# Designing a minibinder for peptide-methionine (R)-S-oxide reductase

The target is peptide-methionine (R)-S-oxide reductase.

Target sequence: MVETPSWYKNIAKLSPLAYKVTQLSGTEEAFSSELYTNKRDGIYTCVVCNSSLFSSKHKYLSGTGWPSFYQTIDDTSVATNVDRKYGLTRTEVHCEKCKAHLGHVFDDGPRPTYLRYCINGVALRFVEN

Starting binder: QHPPPIVMMGGERITLDEFPKDVMKEMKKKGLPLDIWENKKGNIVYGAANKEVAKFLKKRLLQ

In silico complex, binder last:
């Protein structure tokens, strides 16, 4: 028997913007999330299911106005999907557990990975160490 | 040859022949922070630390 996931009811509690981003693949306005400038030490978790997604030690200020990380917290935290629209190819990033849309990953980031996980802040919660 | 610098200003991105020295001096004097890194291709990338810095850079560099 398949039970409803424990995080399912959290979807109903999302802000309109968090719902649009995580469930409808929307994007928040640049610089709208306080998490863009957040330098506190801690973990960024999925706003829907609370899975750990990113660590503060991988965060950097990309200049884009969206929270940016050069690495995920581990190899299983997120999954990707290739997105092709109007001649533009992007790699979409979503939570592995609950499939919430998070943002995109680009190859223009810093050492050591040269990756930029460009993530909507409204899709994240911050848990300070 | 040196790859050209890139400036990230919110949703906008530009490539310059060089980062203008007068702009850099003004930013240091005003305490307008940048984050600086080198990408895989060797470009030096200058990232606006916040919305205020991005607005300043757009004004100075996109004219």

All structures and effects on binding described here come from computer prediction, not from experiments at the bench.

## The binder's loops and first strand

Problem: With the starting binder as our reference, what does the loop swap A49V do?

Solution: Predicted binding is reduced. Binder A49 only grazes target Y36, T37 and L61, and with valine there, the binder has no reliable placement on the target. A branched side chain may be awkward in this loop. The reference keeps its alanine.

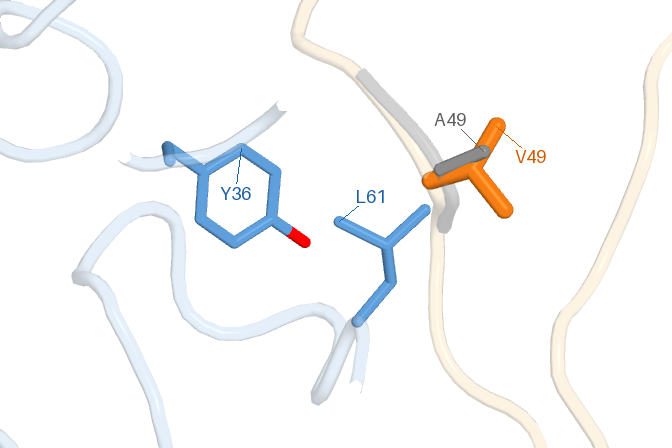
A49V near target Y36 and L61, with the old side chain in gray, the new one in orange and target residues in blue. Dashes in these pictures mark polar contacts in a single prediction; the discussion ignores those that don't recur across predictions.

Problem: How does the binder fare with two loop swaps, P33E+K40R?

Solution: The modelled interaction gets much stronger, and this mutant becomes the reference. Binder P33 has no lasting partner, whereas E33 forms a salt bridge with target K39. Binder R40 rests against target Y114, as the lysine does, and adds a hydrogen bond to the backbone of target T113. Both new polar contacts could help, but the swaps arrive together, so neither can claim the credit alone.

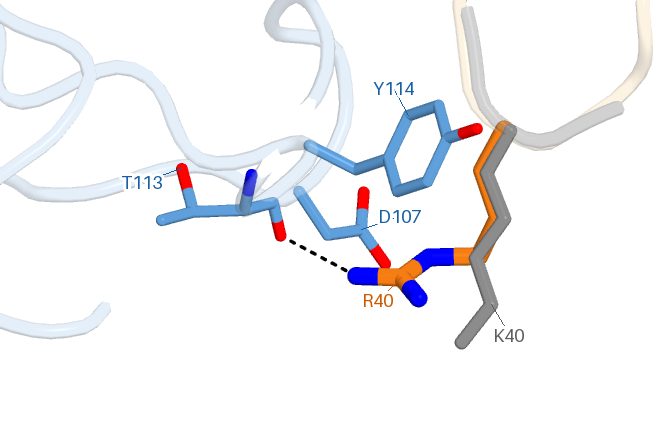
K40R beside target D107, T113 and Y114.

Problem: What happens when M8F puts an aromatic ring on the binder's first strand?

Solution: The swap is disfavored by the calculation, so methionine stays. Binder M8 lies against target G63, and F8 reaches target T64 as well. Elsewhere, binder R13 loses its salt bridge with target D108. The rigid ring may fit less comfortably despite touching more, though these contacts do not establish the cause.

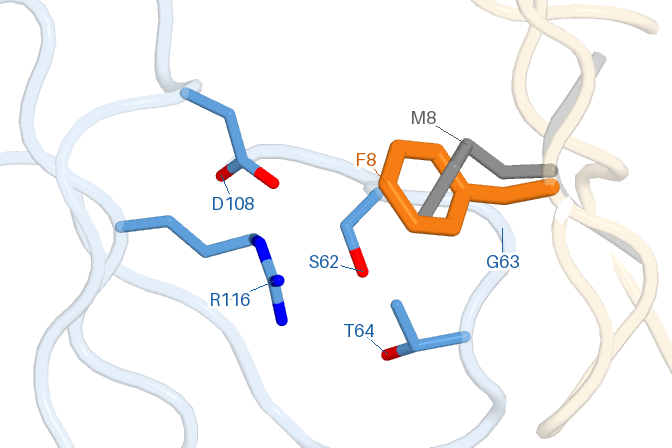
M8F with target S62, G63, T64, D108 and R116.

## In and around the fourth strand

Problem: What comes of G47E+A49P, which alters the fourth strand and the loop after it?

Solution: This mutant is expected to be a far weaker binder and is set aside. In the reference, binder G47 brushes target L61, S62 and G63, while binder A49 brushes target Y36, T37 and L61. The mutant cannot be placed with confidence. Glutamate may crowd a tight spot, or proline may distort the loop.

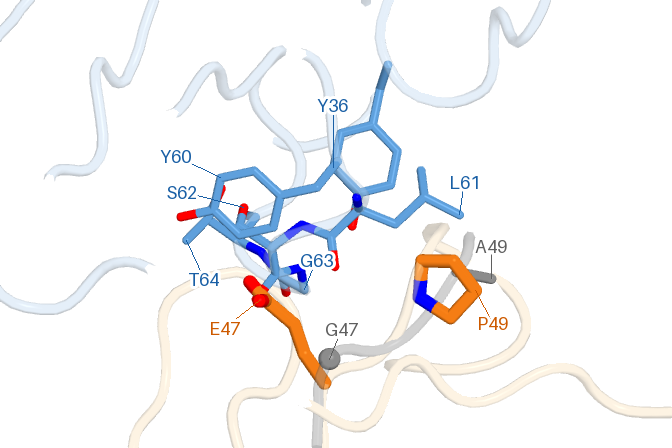
G47E+A49P laid onto the reference pose, with target Y36, Y60, L61, S62, G63 and T64.

Problem: How does the same strand respond to the polar pair G47D+A48S?

Solution: Predicted binding is sharply reduced, and the reference stands. There, binder G47 lightly meets target L61, S62 and G63, and the backbone of binder A48 hydrogen-bonds to target Y36. No dependable arrangement emerges for the mutant. One possibility is that the new polar groups would have to shed water without finding partners in return.

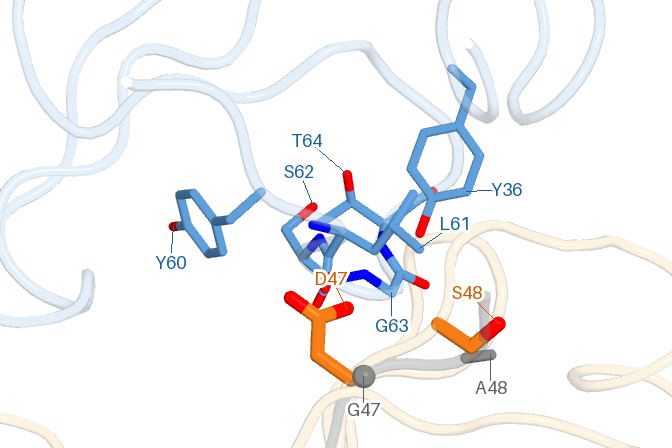
G47D+A48S superimposed on the reference pose, near target Y36 and the stretch from Y60 to T64.

Problem: What if A48M simply lengthens one side chain on this strand?

Solution: The swap is predicted to be highly damaging and is dropped. Methionine preserves the backbone hydrogen bond to target Y36, but binder A54, in the second helix, loses contact with target F31. The extra bulk may push that helix out of position.

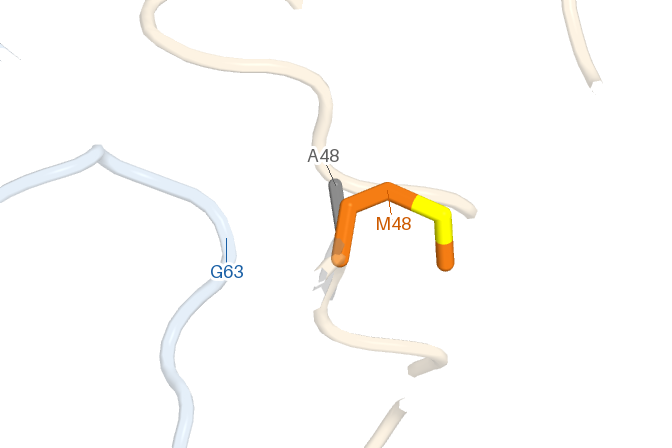
A48M shown with target G63.

## The loop at position 40 and the second strand

Problem: Does R40W, trading a charged loop residue for an aromatic one, make a difference?

Solution: Predicted binding is essentially unchanged, so the reference retains R40. Tryptophan still leans on target Y114 but lacks arginine's hydrogen bond to the backbone of target T113. Either that bond contributes little or the broad ring makes up for it.

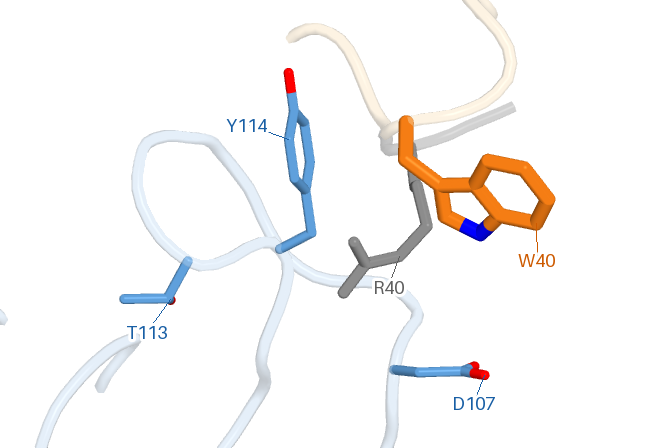
R40W next to target D107, T113 and Y114.

Problem: What follows when R13E reverses a charge on the second strand?

Solution: Predicted binding is improved, and E13 joins the reference. Binder R13 forms a salt bridge with target D108, while E13 has no persistent contact with the target, so the contacts do not explain the gain. An exposed salt bridge competes with water and can be worth less than it looks.

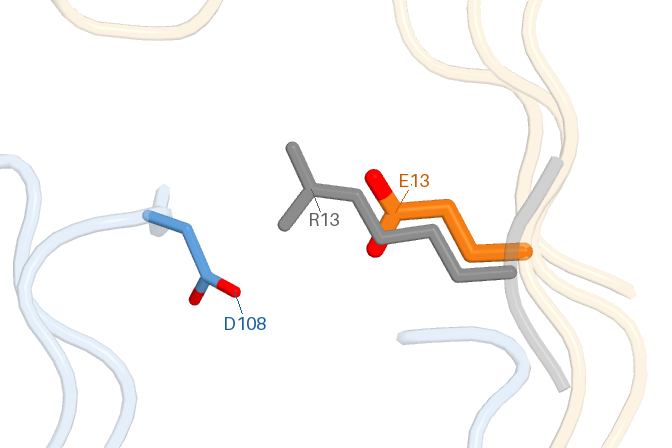
R13E shown with target D108.

## The surface facing target F31, Y36 and G63

Problem: How does A48L, a branched hydrophobic swap on the fourth strand, compare with the reference?

Solution: The modelled interaction gets weaker, and alanine stays. The backbone hydrogen bond to target Y36 survives, and binder E33 gains a contact with target L61, but binder A54 again parts from target F31. Leucine and methionine share that loss, which suggests that bulk at position 48 interferes with how the helix sits.

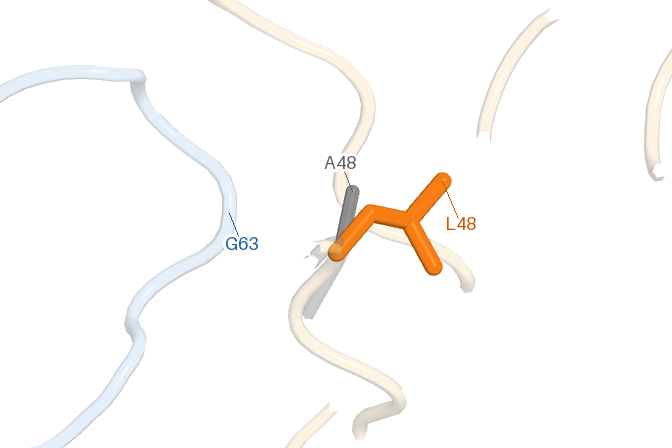
A48L shown with target G63.

Problem: What is the effect of N50L+K51W, two hydrophobic swaps where a loop enters the second helix?

Solution: The pair is strongly disfavored by the calculation and is not kept. Binder N50 skims target F31, Y36 and T37, and binder K51 lies against the ring of that same F31. With both replaced, the binder's position becomes uncertain. Nearby aromatic rings are evidently no guarantee that greasier side chains will fit.

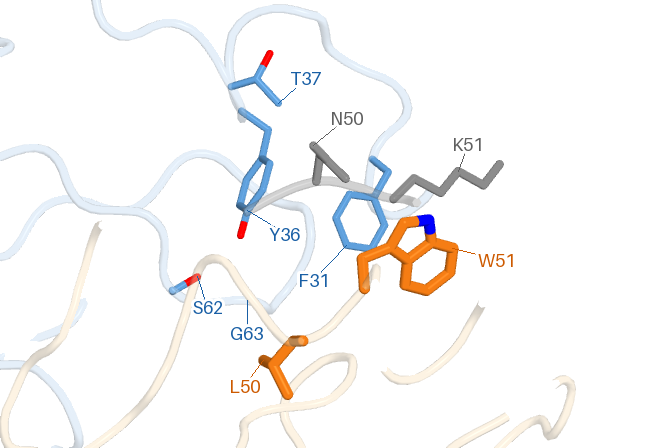
N50L+K51W laid onto the reference pose, with target F31, Y36, T37, S62 and G63.

Problem: Where does G10L+K51F, changing the loop after the first strand along with the second helix, leave the design?

Solution: It is expected to be a much weaker binder, so the reference holds. Binder G10 normally makes a backbone-to-backbone hydrogen bond with target G63, while binder K51 contacts target F31. The mutant yields no trustworthy pose in which to check either contact, and the blame cannot be divided between the swaps.

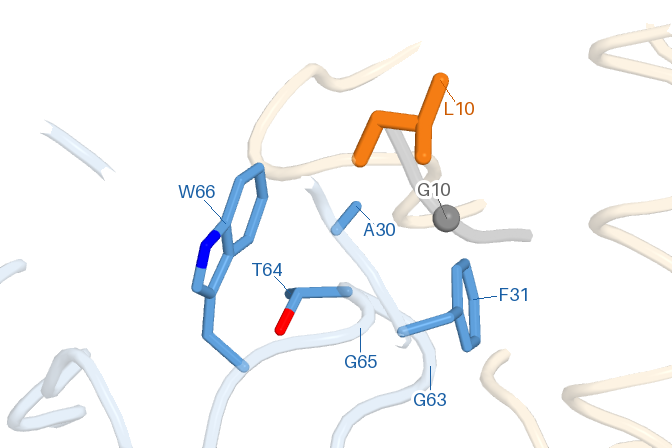
G10L among target A30, F31, G63, T64, G65 and W66.

Problem: What about G10A alone, which adds just a methyl group to that loop?

Solution: Predicted binding is greatly reduced, and glycine remains. Alanine keeps the backbone hydrogen bond with target G63 and even gains a contact with target F31, so no missing contact accounts for the drop. Glycine can adopt backbone angles and close approaches that are costly for other residues, and this loop may depend on that freedom.

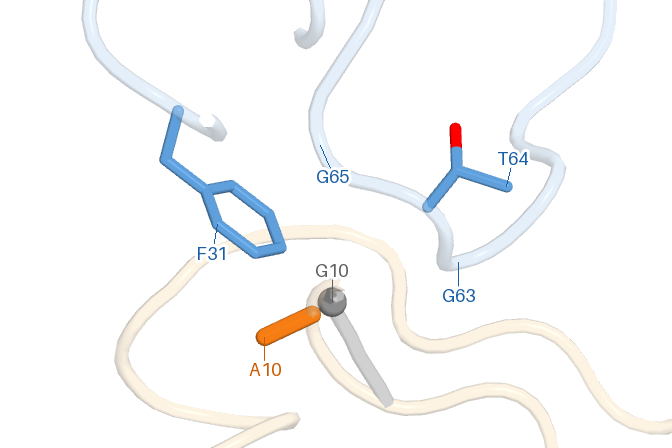
G10A beside target F31, G63, T64 and G65.

Problem: How does the loop before the second helix take N50Y?

Solution: The modelled interaction gets far weaker, and the swap is discarded. Asparagine makes only glancing contact with target F31, Y36 and T37, whereas tyrosine settles against T37. The firmer contact does not explain the loss. Asparagine often caps the start of a helix, so its value here may lie in shaping the binder itself.

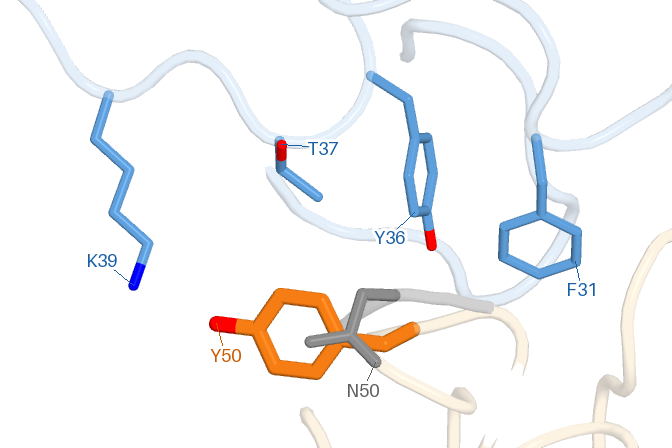
N50Y with target F31, Y36, T37 and K39.

Problem: What happens when K51G removes a side chain from the second helix?

Solution: The swap is predicted to be damaging, so lysine is retained. Binder K51 presses against target F31, which glycine hardly reaches. Although lysine is charged at its tip, its hydrocarbon stem can cover an aromatic ring. Glycine gives up that surface and may also loosen the helix.

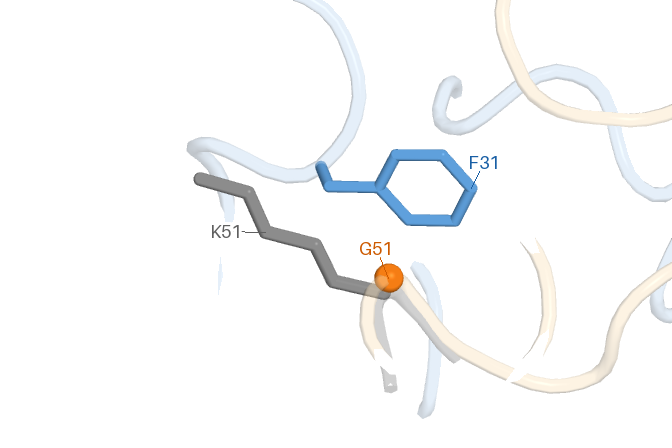
K51G next to target F31.

## The strands and an outlying loop

Problem: Back on the first strand, what does M8I do?

Solution: The swap is favored by the calculation, and this mutant becomes the reference. Methionine contacts target G63, and isoleucine covers both G63 and T64. Phenylalanine reaches the same pair with the opposite result, so shape probably matters more than reach. Isoleucine is compact and branches close to the backbone, a form that generally suits strands.

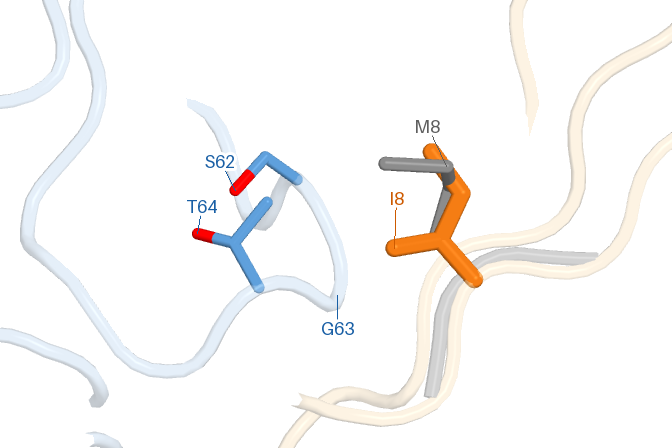
M8I beside target S62, G63 and T64.

Problem: Does the charge reversal E18K, in a binder loop, shift the prediction?

Solution: Predicted binding stays about the same, and the reference keeps E18. Neither glutamate nor lysine holds a contact with the target, which fits a position whose charge matters little to the interface.

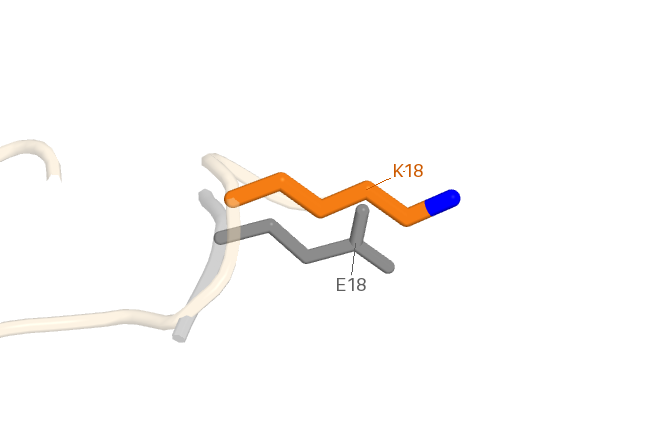
E18K, with no target residue close enough to be drawn.

Problem: How does the fourth strand respond to the added methyl group of G47A?

Solution: The swap is predicted to be tolerated, with no clear gain, so glycine stays. Where binder G47 only brushes target L61, S62 and G63, alanine sits against S62. Binder W37 gives up its own contact with target S62, gaining a hydrogen bond to the backbone of target L61 and a contact with target G109. These exchanges appear to balance out.

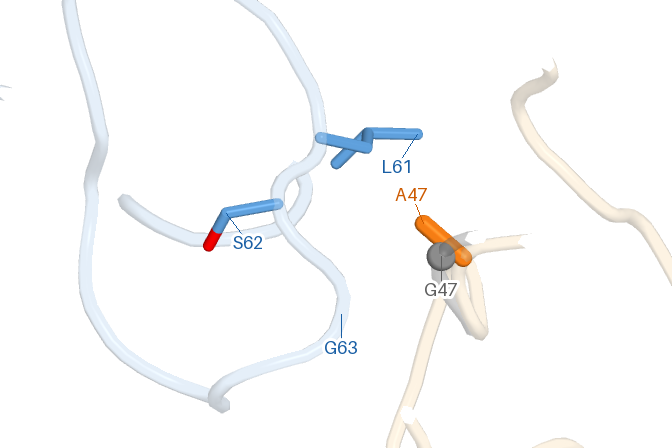
G47A near target L61, S62 and G63.

## The interface as a whole

The best design carries M8I+R13E+P33E+K40R. It is expected to be a much stronger binder than the starting design, and its interface is modelled with confidence.

Final sequence: QHPPPIVIMGGEEITLDEFPKDVMKEMKKKGLELDIWENRKGNIVYGAANKEVAKFLKKRLLQ

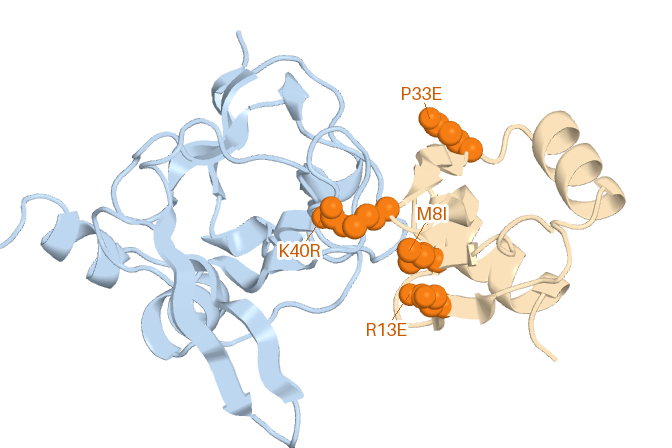
The whole final complex, with the target in pale blue, the binder in pale orange and side chains that differ from the start as orange spheres.

## What this target wants from a binder

The predictions favor a close fit along the target loop from Y60 to T64. Binder I8 covers target G63 and T64, and binder G10 pairs its backbone with that of target G63. Binder D35 touches target L61 and hydrogen-bonds to its backbone, while binder W37 lies against target Y60, S62 and P110. Neither D35 nor W37 is swapped in any mutant, so their importance is inferred from contacts alone.

On the neighboring patch, the backbone of binder A48 bonds to target Y36, and binder K51 and A54 cover target F31. The calculation prefers a small side chain at binder position 48 and lysine's long stem over glycine at 51. It also favors, as a pair, an acidic binder residue 33 facing target K39 and an arginine at 40 against target Y114. Tryptophan does about as well at 40, and the arginine's hydrogen bond to target T113 is absent from the final model. At binder position 13, glutamate is preferred to arginine for reasons the contacts do not reveal.

The main thing to avoid, according to the predictions, is added bulk at the binder's close approaches. They favor keeping G10, A48, A49 and N50, choosing isoleucine over phenylalanine at 8, and using glycine or alanine at 47, where acidic residues appear only in strongly disfavored double mutants. An extra contact is not enough by itself, since several mutants gain one and are still predicted to bind more weakly.